# Antibody substitutions against archaeal translation initiation factor 1A

The target is translation initiation factor 1A from Archaea: MSRKRRGGGGRRPRQGFNPDEPLRVRTPRRNDGEMFGIIIQMLGFDRVRVRCEDQNIRIGRIPGRMKKRVWMRVGDTVLITPWDFQTDEKCDVVYRYRGNEIDWLEKKGILKVF

The starting antibody Fv, numbered sequentially along each chain, is: VH: QVQLQESGPGLVKPSETLSLTCTVSGFSVTEYQLHWVRQAPGKGLEWLGVINYNDDTLYNTPFTSRLTISVDTSKNQFSLKLSSVTAADTAVYYCARQRHNVLDHWGQGTLVTVSS VL: EIVLTQSPDFQSVTPKEKVTITCRASQSINIFLHWYQQKPDQSPKLLIKHVTTLESGIPSRFSGSGSGTDFTLTINSLEAEDAATYYCQQDLSSLRTFGQGTKLEIK

Here is the predicted structure of the unmutated complex.
Amino acid sequence: MSRKRRGGGGRRPRQGFNPDEPLRVRTPRRNDGEMFGIIIQMLGFDRVRVRCEDQNIRIGRIPGRMKKRVWMRVGDTVLITPWDFQTDEKCDVVYRYRGNEIDWLEKKGILKVF
Amino acid sequence: QVQLQESGPGLVKPSETLSLTCTVSGFSVTEYQLHWVRQAPGKGLEWLGVINYNDDTLYNTPFTSRLTISVDTSKNQFSLKLSSVTAADTAVYYCARQRHNVLDHWGQGTLVTVSS
Amino acid sequence: EIVLTQSPDFQSVTPKEKVTITCRASQSINIFLHWYQQKPDQSPKLLIKHVTTLESGIPSRFSGSGSGTDFTLTINSLEAEDAATYYCQQDLSSLRTFGQGTKLEIK
């Protein structure tokens, strides 16, 4: 269910803009079933409703390692992994993108239309 | 500096294919998702579809069988083809850029009239 | 299909007045509501994103409010240049839709 993160920590507590360092942006691991989504509702109890790039609306679980470190809001773009069971209905939230990361994803053509 | 400009024939015969091009400057077609929106004379705005440069597309439901949006990165352009047109397809056609999920820059629009 | 219904369709307004325009969604769209201005013979221009956030360069006399299904665009002190048609638009759904428009004309 939960997947190992690759490519670094875009959600690290002290990560900020550094003009002298290249921006590193987490991209979907498509072989692991990762895809983009937009949070459309906060549900409480570490859950969110997510409209995902495959057009499914899923209930997303916020894993414990993220809930103290990451503030999520309606409108945020996230990375999700569907569950192996109830695959069209449930997912884990694996990453929350910041605005400069969304800009990067758009400029590289990586952000899917949805 | 950021500009989008629609071009194409202003008159199209019924049953033929409407074909438009949006030429983009001040940014690359590879950097943003790109939309087509139309407006029939005296009417409101109607969203047609969106593309990114990897040919990932999404079309409004009534148009899925007739609409094709495509990108030409070498010319910094994206285009619209709408097949089997009728008088109901007479409209001003706009191209627009998406940034942060909103359409922040629009072309000036081009009128296409479908008439015999 | 998410339908957006604006009110009024048309309003004749006097400069310096406060003007409000409403947009009602057929289902909850949370904050996924944006406003565009279209002046006569011009293309649409983004005014407000996500209900309340003014786009860069938009005068502070414009404001937005609401959530869920009921939204309002307010022009606090109307200027003559604000004569235009105003559209709300939603993107809660991947299938974007616009309201039918509200036309403001100067008396």

Every structure and binding outcome here is computed, not measured.

## Round 1: VH I51->D

VH I51->D is computed to be highly unfavorable. The isoleucine only grazes target V113, yet the variant cannot be placed reliably on the target. So faint a contact explains little; the new charge may instead disturb the support for CDR-H2. The starting design remains the current lead.

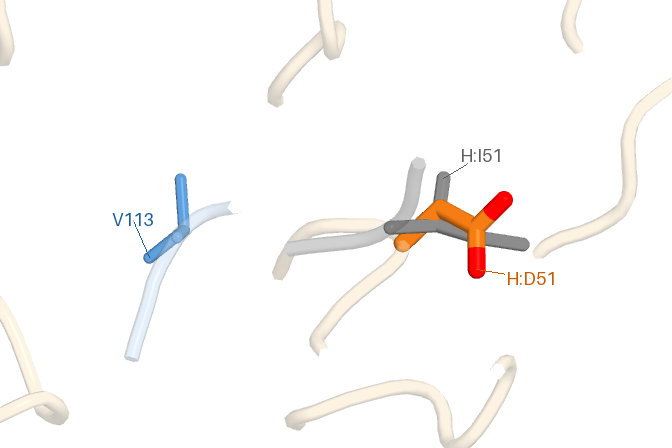
VH I51->D near target V113, with the old side chain gray, the new one orange and target residues blue. Throughout, dashed lines are the polar contacts of just the one model drawn; some don't hold up in repeat predictions, and the text doesn't count them.

## Round 2: VL I31->T/S93->N/S94->A

This combination is predicted to destabilize the complex severely. In the current lead, VL I31 rests against target V74, VL S93 brushes target R51, and VL S94 hydrogen-bonds to target Q55 beside F114. The variant has no dependable model, but alanine's missing hydroxyl and threonine's smaller nonpolar surface are plausible costs.

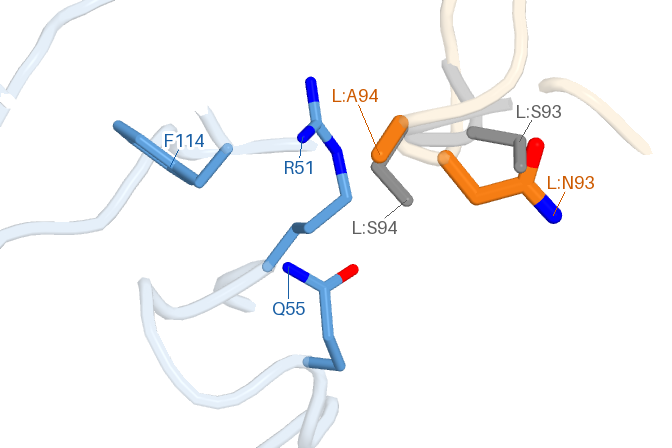
VL S93->N/S94->A with target R51, Q55 and F114.

## Round 3: VH E31->Y and VL F32->L/S93->D

The variant greatly underperforms in silico, and its placement is uncertain. VL F32 normally covers target I38, I40, V74 and G75, a hydrophobic patch that leucine may fill less well. The changes at VH E31, which meets target K107, and VL S93, near target R51, could also contribute.

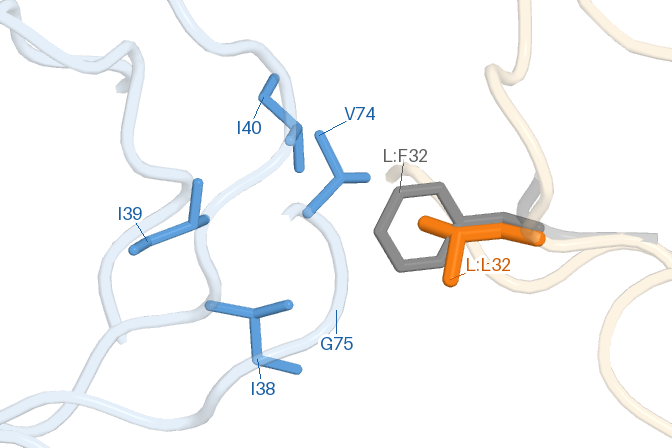
VL F32->L, overlaid on the current lead, with target I38, I40, V74 and G75.

## Round 4: VH Y53->W/L58->D and VL I31->F

This design is expected to be a much weaker binder. VH Y53 lies against target K108 and G109, VH L58 skims target V113 and F114, and VL I31 meets target V74. The new contacts cannot be trusted, but larger rings may crowd these sites, and aspartate suits nonpolar neighbors poorly.

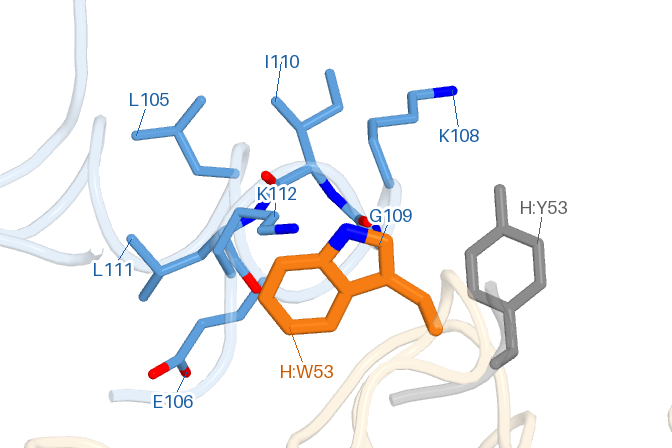
VH Y53->W, overlaid on the current lead, with target K108, G109 and their neighbors.

## Round 5: VH E31->Q/Q98->N and VL S93->Y

Together these substitutions are predicted to be very harmful, leaving no well-defined binding mode. VH E31 hydrogen-bonds to target K107 through backbone atoms that glutamine retains, VH Q98 has no persistent target partner, and VL S93 hardly reaches target R51. The contacts do not explain the loss.

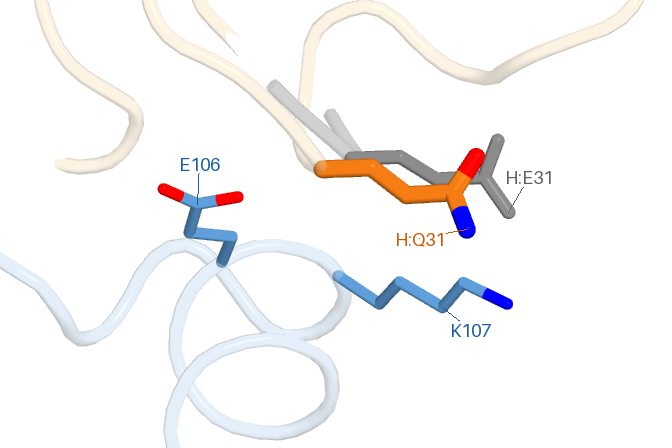
VH E31->Q, overlaid on the current lead, with target E106 and K107.

## Round 6: VL I31->F/S94->M/R96->I

This set is computed to be strongly unfavorable. VL S94 and R96 hydrogen-bond to target Q55 and the F114 backbone, respectively, and nonpolar side chains cannot supply such bonds. Phenylalanine also adds bulk near target V74. No reliable complex emerges, and the effects cannot be separated.

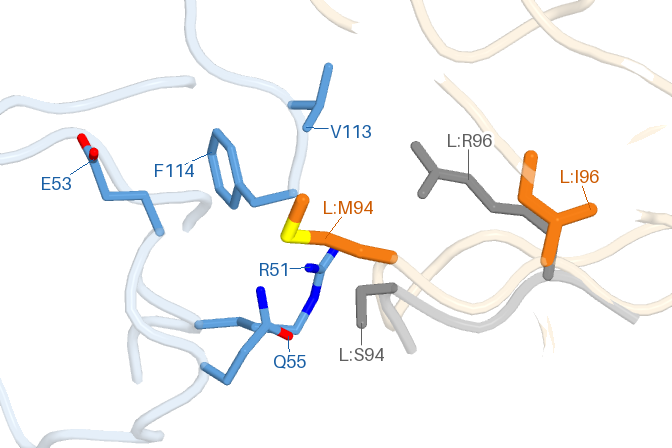
VL S94->M/R96->I, overlaid on the current lead, with target R51, Q55 and F114.

## Round 7: VH Y53->R/H100->R and VL N30->K

In silico, this variant underperforms by a wide margin, with its orientation unresolved. VH Y53 hydrogen-bonds to the target K108 backbone, VH H100 bonds to target D103, and VL N30 touches target V74. Long cationic side chains may fit these sites poorly, particularly beside the target's lysines.

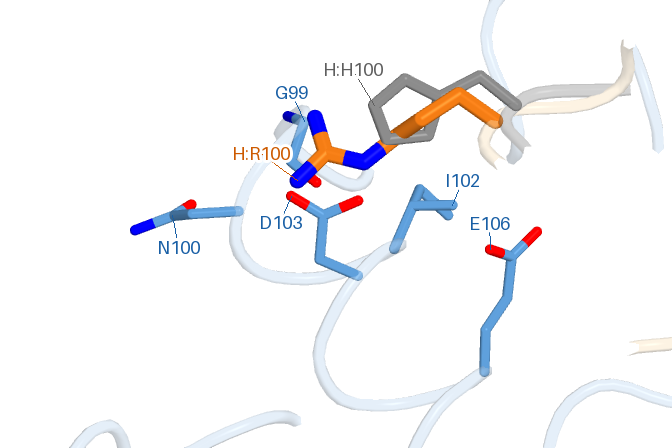
VH H100->R, overlaid on the current lead, with target G99, I102, D103 and E106.

## Round 8: VH L58->I and VL I31->T/S94->A

The result is expected to be a weaker binder. VH I58 sits more closely against target V113 and F114, and VH T30 gains a backbone hydrogen bond with target G109. However, VL T31 scarcely reaches target V74, VL A94 loses the bond to target Q55, and VH N52 loses its bond to the target L111 backbone. These losses probably outweigh the gains, consistent with round 2, which shares both VL substitutions.

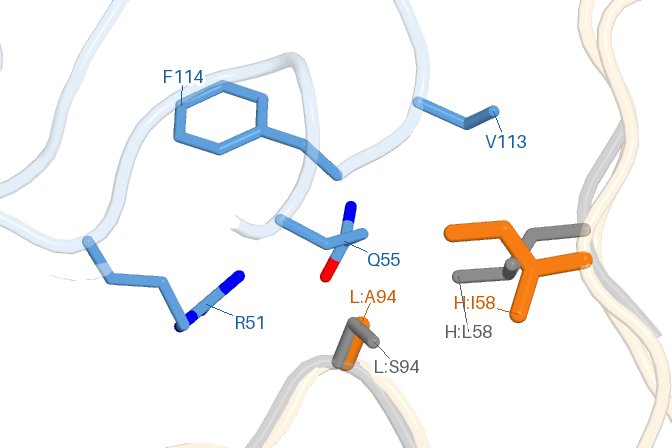
VL S94->A and VH L58->I with target R51, Q55, V113 and F114.

## Round 9: VH Q33->T

VH Q33->T is predicted to destabilize the complex greatly. The glutamine hydrogen-bonds to the backbone of target L111 and K112 while leaning on V113. The variant cannot be positioned with confidence; threonine is probably too short to reach that backbone.

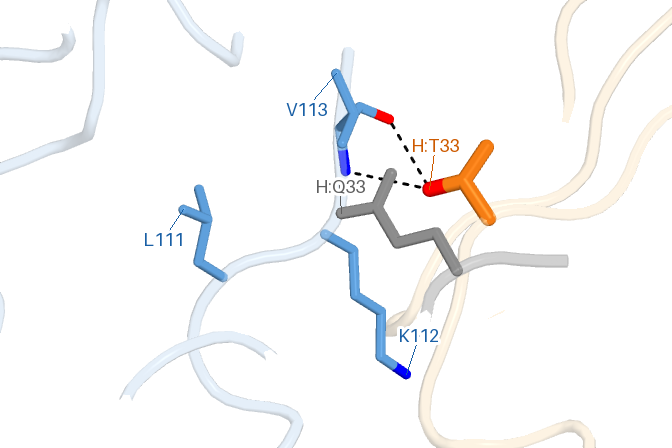
VH Q33->T with target L111, K112 and V113.

## Round 10: VL R96->Y

This substitution is computed to be very unfavorable, and it yields no trustworthy arrangement. VL R96 hydrogen-bonds to the backbone of F114, the target's last residue. A flexible, positive donor plausibly suits this chain end better than a rigid, neutral ring.

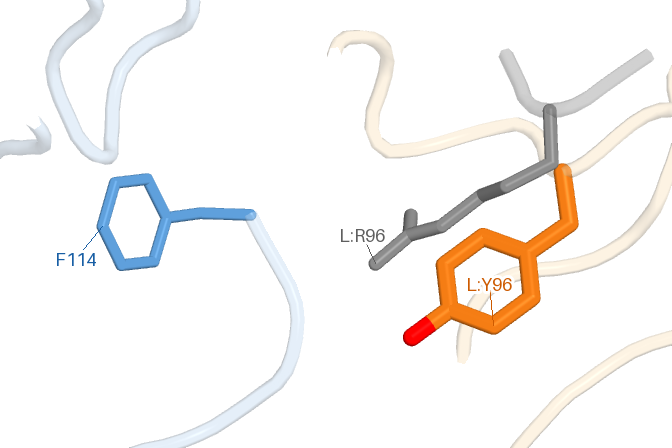
VL R96->Y with target F114.

## Round 11: VH Q98->R and VL I31->K/L92->F

A much weaker binder is expected from this combination. VL I31 and L92 make nonpolar contacts with target V74 and I40, respectively, which charge or extra bulk could spoil. VH Q98 lacks a lasting target contact, so any effect there may be indirect. The variant's own contacts remain uncertain.

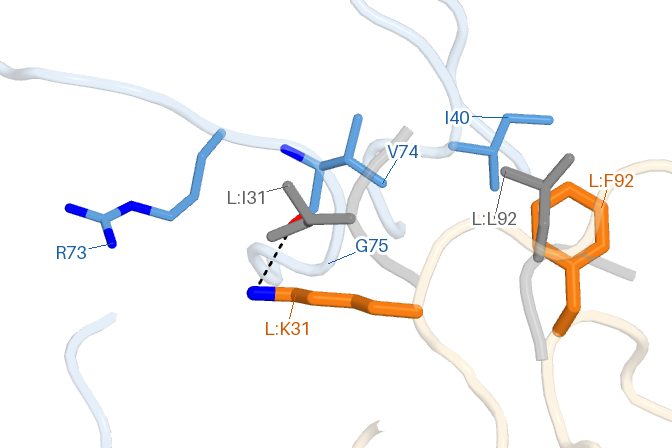
VL I31->K/L92->F with target I40, R73, V74 and G75.

## Round 12: VL N30->F/S93->W/S94->D

These substitutions are predicted to be highly harmful. Large rings replace small residues beside target V74 and R51, while aspartate brings a charge to the site between target Q55 and F114. Crowding or poorly accommodated charge could be responsible, though no dependable structure shows which.

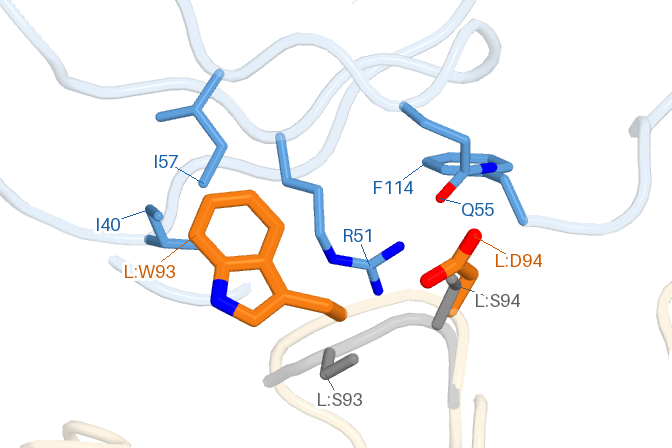
VL S93->W/S94->D, overlaid on the current lead, with target R51, Q55 and F114.

## Round 13: VH R99->H

VH R99->H outperforms the starting design in silico and gives a new current lead. Arginine only brushes target D103 and E106, and histidine keeps just a faint contact with D103. The contacts do not account for the gain; perhaps the smaller residue lets CDR-H3 settle more comfortably beside the target helix.

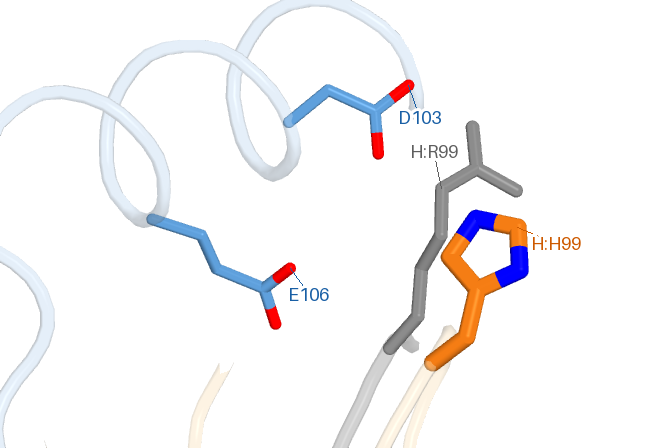
VH R99->H with target D103 and E106.

## Round 14: VH Y53->L/D56->K/L58->P

Against the current lead, this set is computed to be strongly unfavorable, with no convincing bound geometry. VH D56 forms a salt bridge with target K112 and a hydrogen bond to the V113 backbone, so lysine could cause repulsion and lose that bond. Leucine also removes the ring beside target K108 and G109, and proline may distort CDR-H2 near target F114.

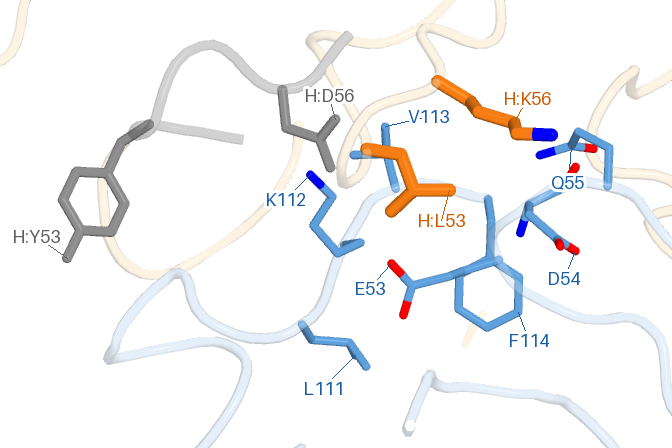
VH Y53->L/D56->K, overlaid on the current lead, with target L111, K112, V113 and F114.

## Round 15: VL I31->F

On its own, VL I31->F is predicted to destabilize the complex sharply. Isoleucine fits against target V74, whereas the phenylalanine variant has no reliable placement, suggesting that the ring is too bulky here. This substitution may also explain much of rounds 4 and 6.

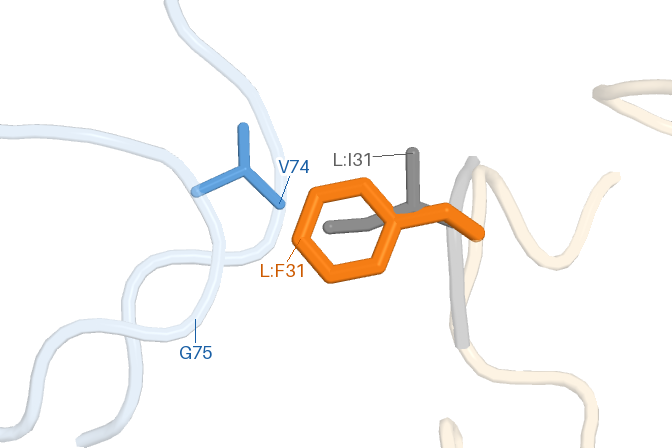
VL I31->F with target V74 and G75.

## Round 16: VH N54->R and VL L92->I/S93->T

The combination is predicted to stabilize the complex and joins VH H99 in the current lead. VH R54 lies against target G109, where asparagine made a hydrogen bond. VL I92 preserves the contact with target I40 and the backbone bond to R51, which VL T93 still only grazes.

Elsewhere, VH H99 gains a hydrogen bond to target D103 and VH H100 one to the target G99 backbone, while VH D56 loses its salt bridge. A closer fit to the helix may explain the gain, but no single substitution can be credited.

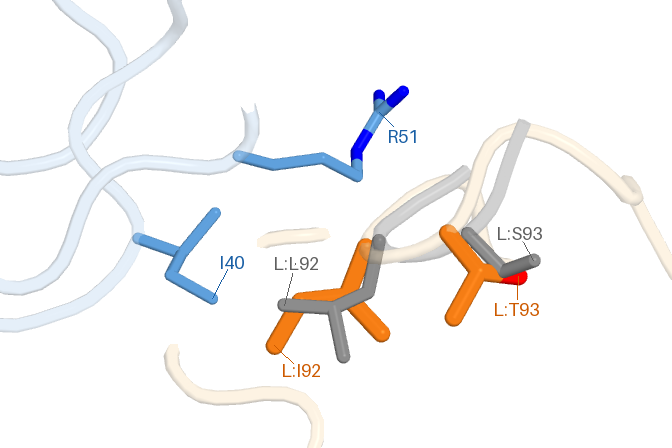
VL L92->I/S93->T with target I40 and R51.

## Round 17: VH V102->I/L103->I and VL T93->S

This variant is expected to be a stronger binder and becomes the current lead. Neither VH position steadily touches the target before or after, and the restored VL S93 stays at the edge of target R51. The effect appears indirect: VH Q33 gains a hydrogen bond to target E106, and VH Y53 now lies against target K107 and bonds to its backbone, although VH H99 loses its bond to target D103.

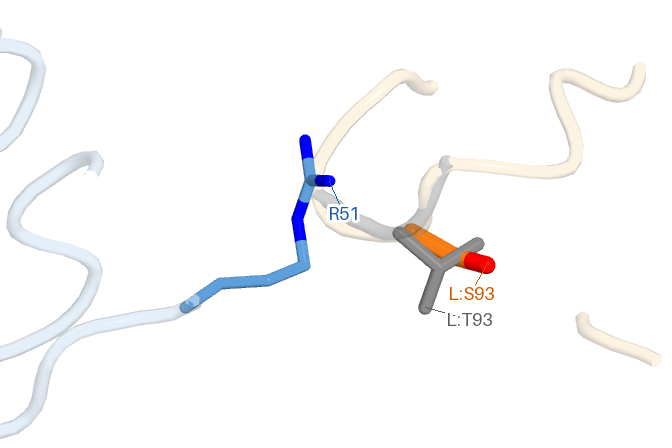
VL T93->S with target R51.

## The resulting design: VH N54->R/R99->H/V102->I/L103->I and VL L92->I

The round 17 design is the best overall. It far outperforms the starting Fv in silico, and its interface is modelled with confidence.

Its sequence is: VH: QVQLQESGPGLVKPSETLSLTCTVSGFSVTEYQLHWVRQAPGKGLEWLGVINYRDDTLYNTPFTSRLTISVDTSKNQFSLKLSSVTAADTAVYYCARQHHNIIDHWGQGTLVTVSS VL: EIVLTQSPDFQSVTPKEKVTITCRASQSINIFLHWYQQKPDQSPKLLIKHVTTLESGIPSRFSGSGSGTDFTLTINSLEAEDAATYYCQQDISSLRTFGQGTKLEIK

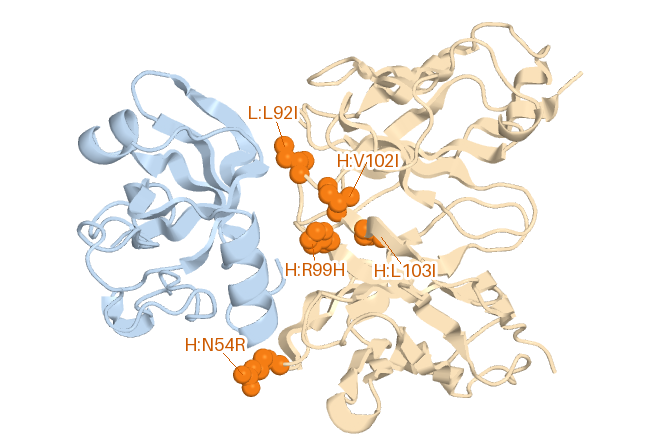
The whole final complex, with the target pale blue, the binder pale orange and side chains that differ from the start as orange spheres.

## What this target wants from a binder

The predictions favor polar side chains that reach the target's backbone from K107 to V113. VH Q33, N52, Y53, R54 and D56 supply these hydrogen bonds, while nonpolar VH V50 and L58 meet target V113 and F114. On the target helix, VH H100 engages G99, I102 and D103, and histidine is preferred to arginine at neighboring VH 99.

For the hydrophobic patch around target I38, I40 and V74, the models favor aromatic VL F32 flanked by branched aliphatic residues at VL 31 and 92. Small, polar VL S94 suits target Q55.

The clearest changes to avoid, each predicted to be harmful alone, are threonine at VH 33, aspartate at VH 51, phenylalanine at VL 31 and tyrosine at VL 96. Bulky residues at VL 93 and charge reversal at VH 56 are also suspect, though they are tested only in combinations.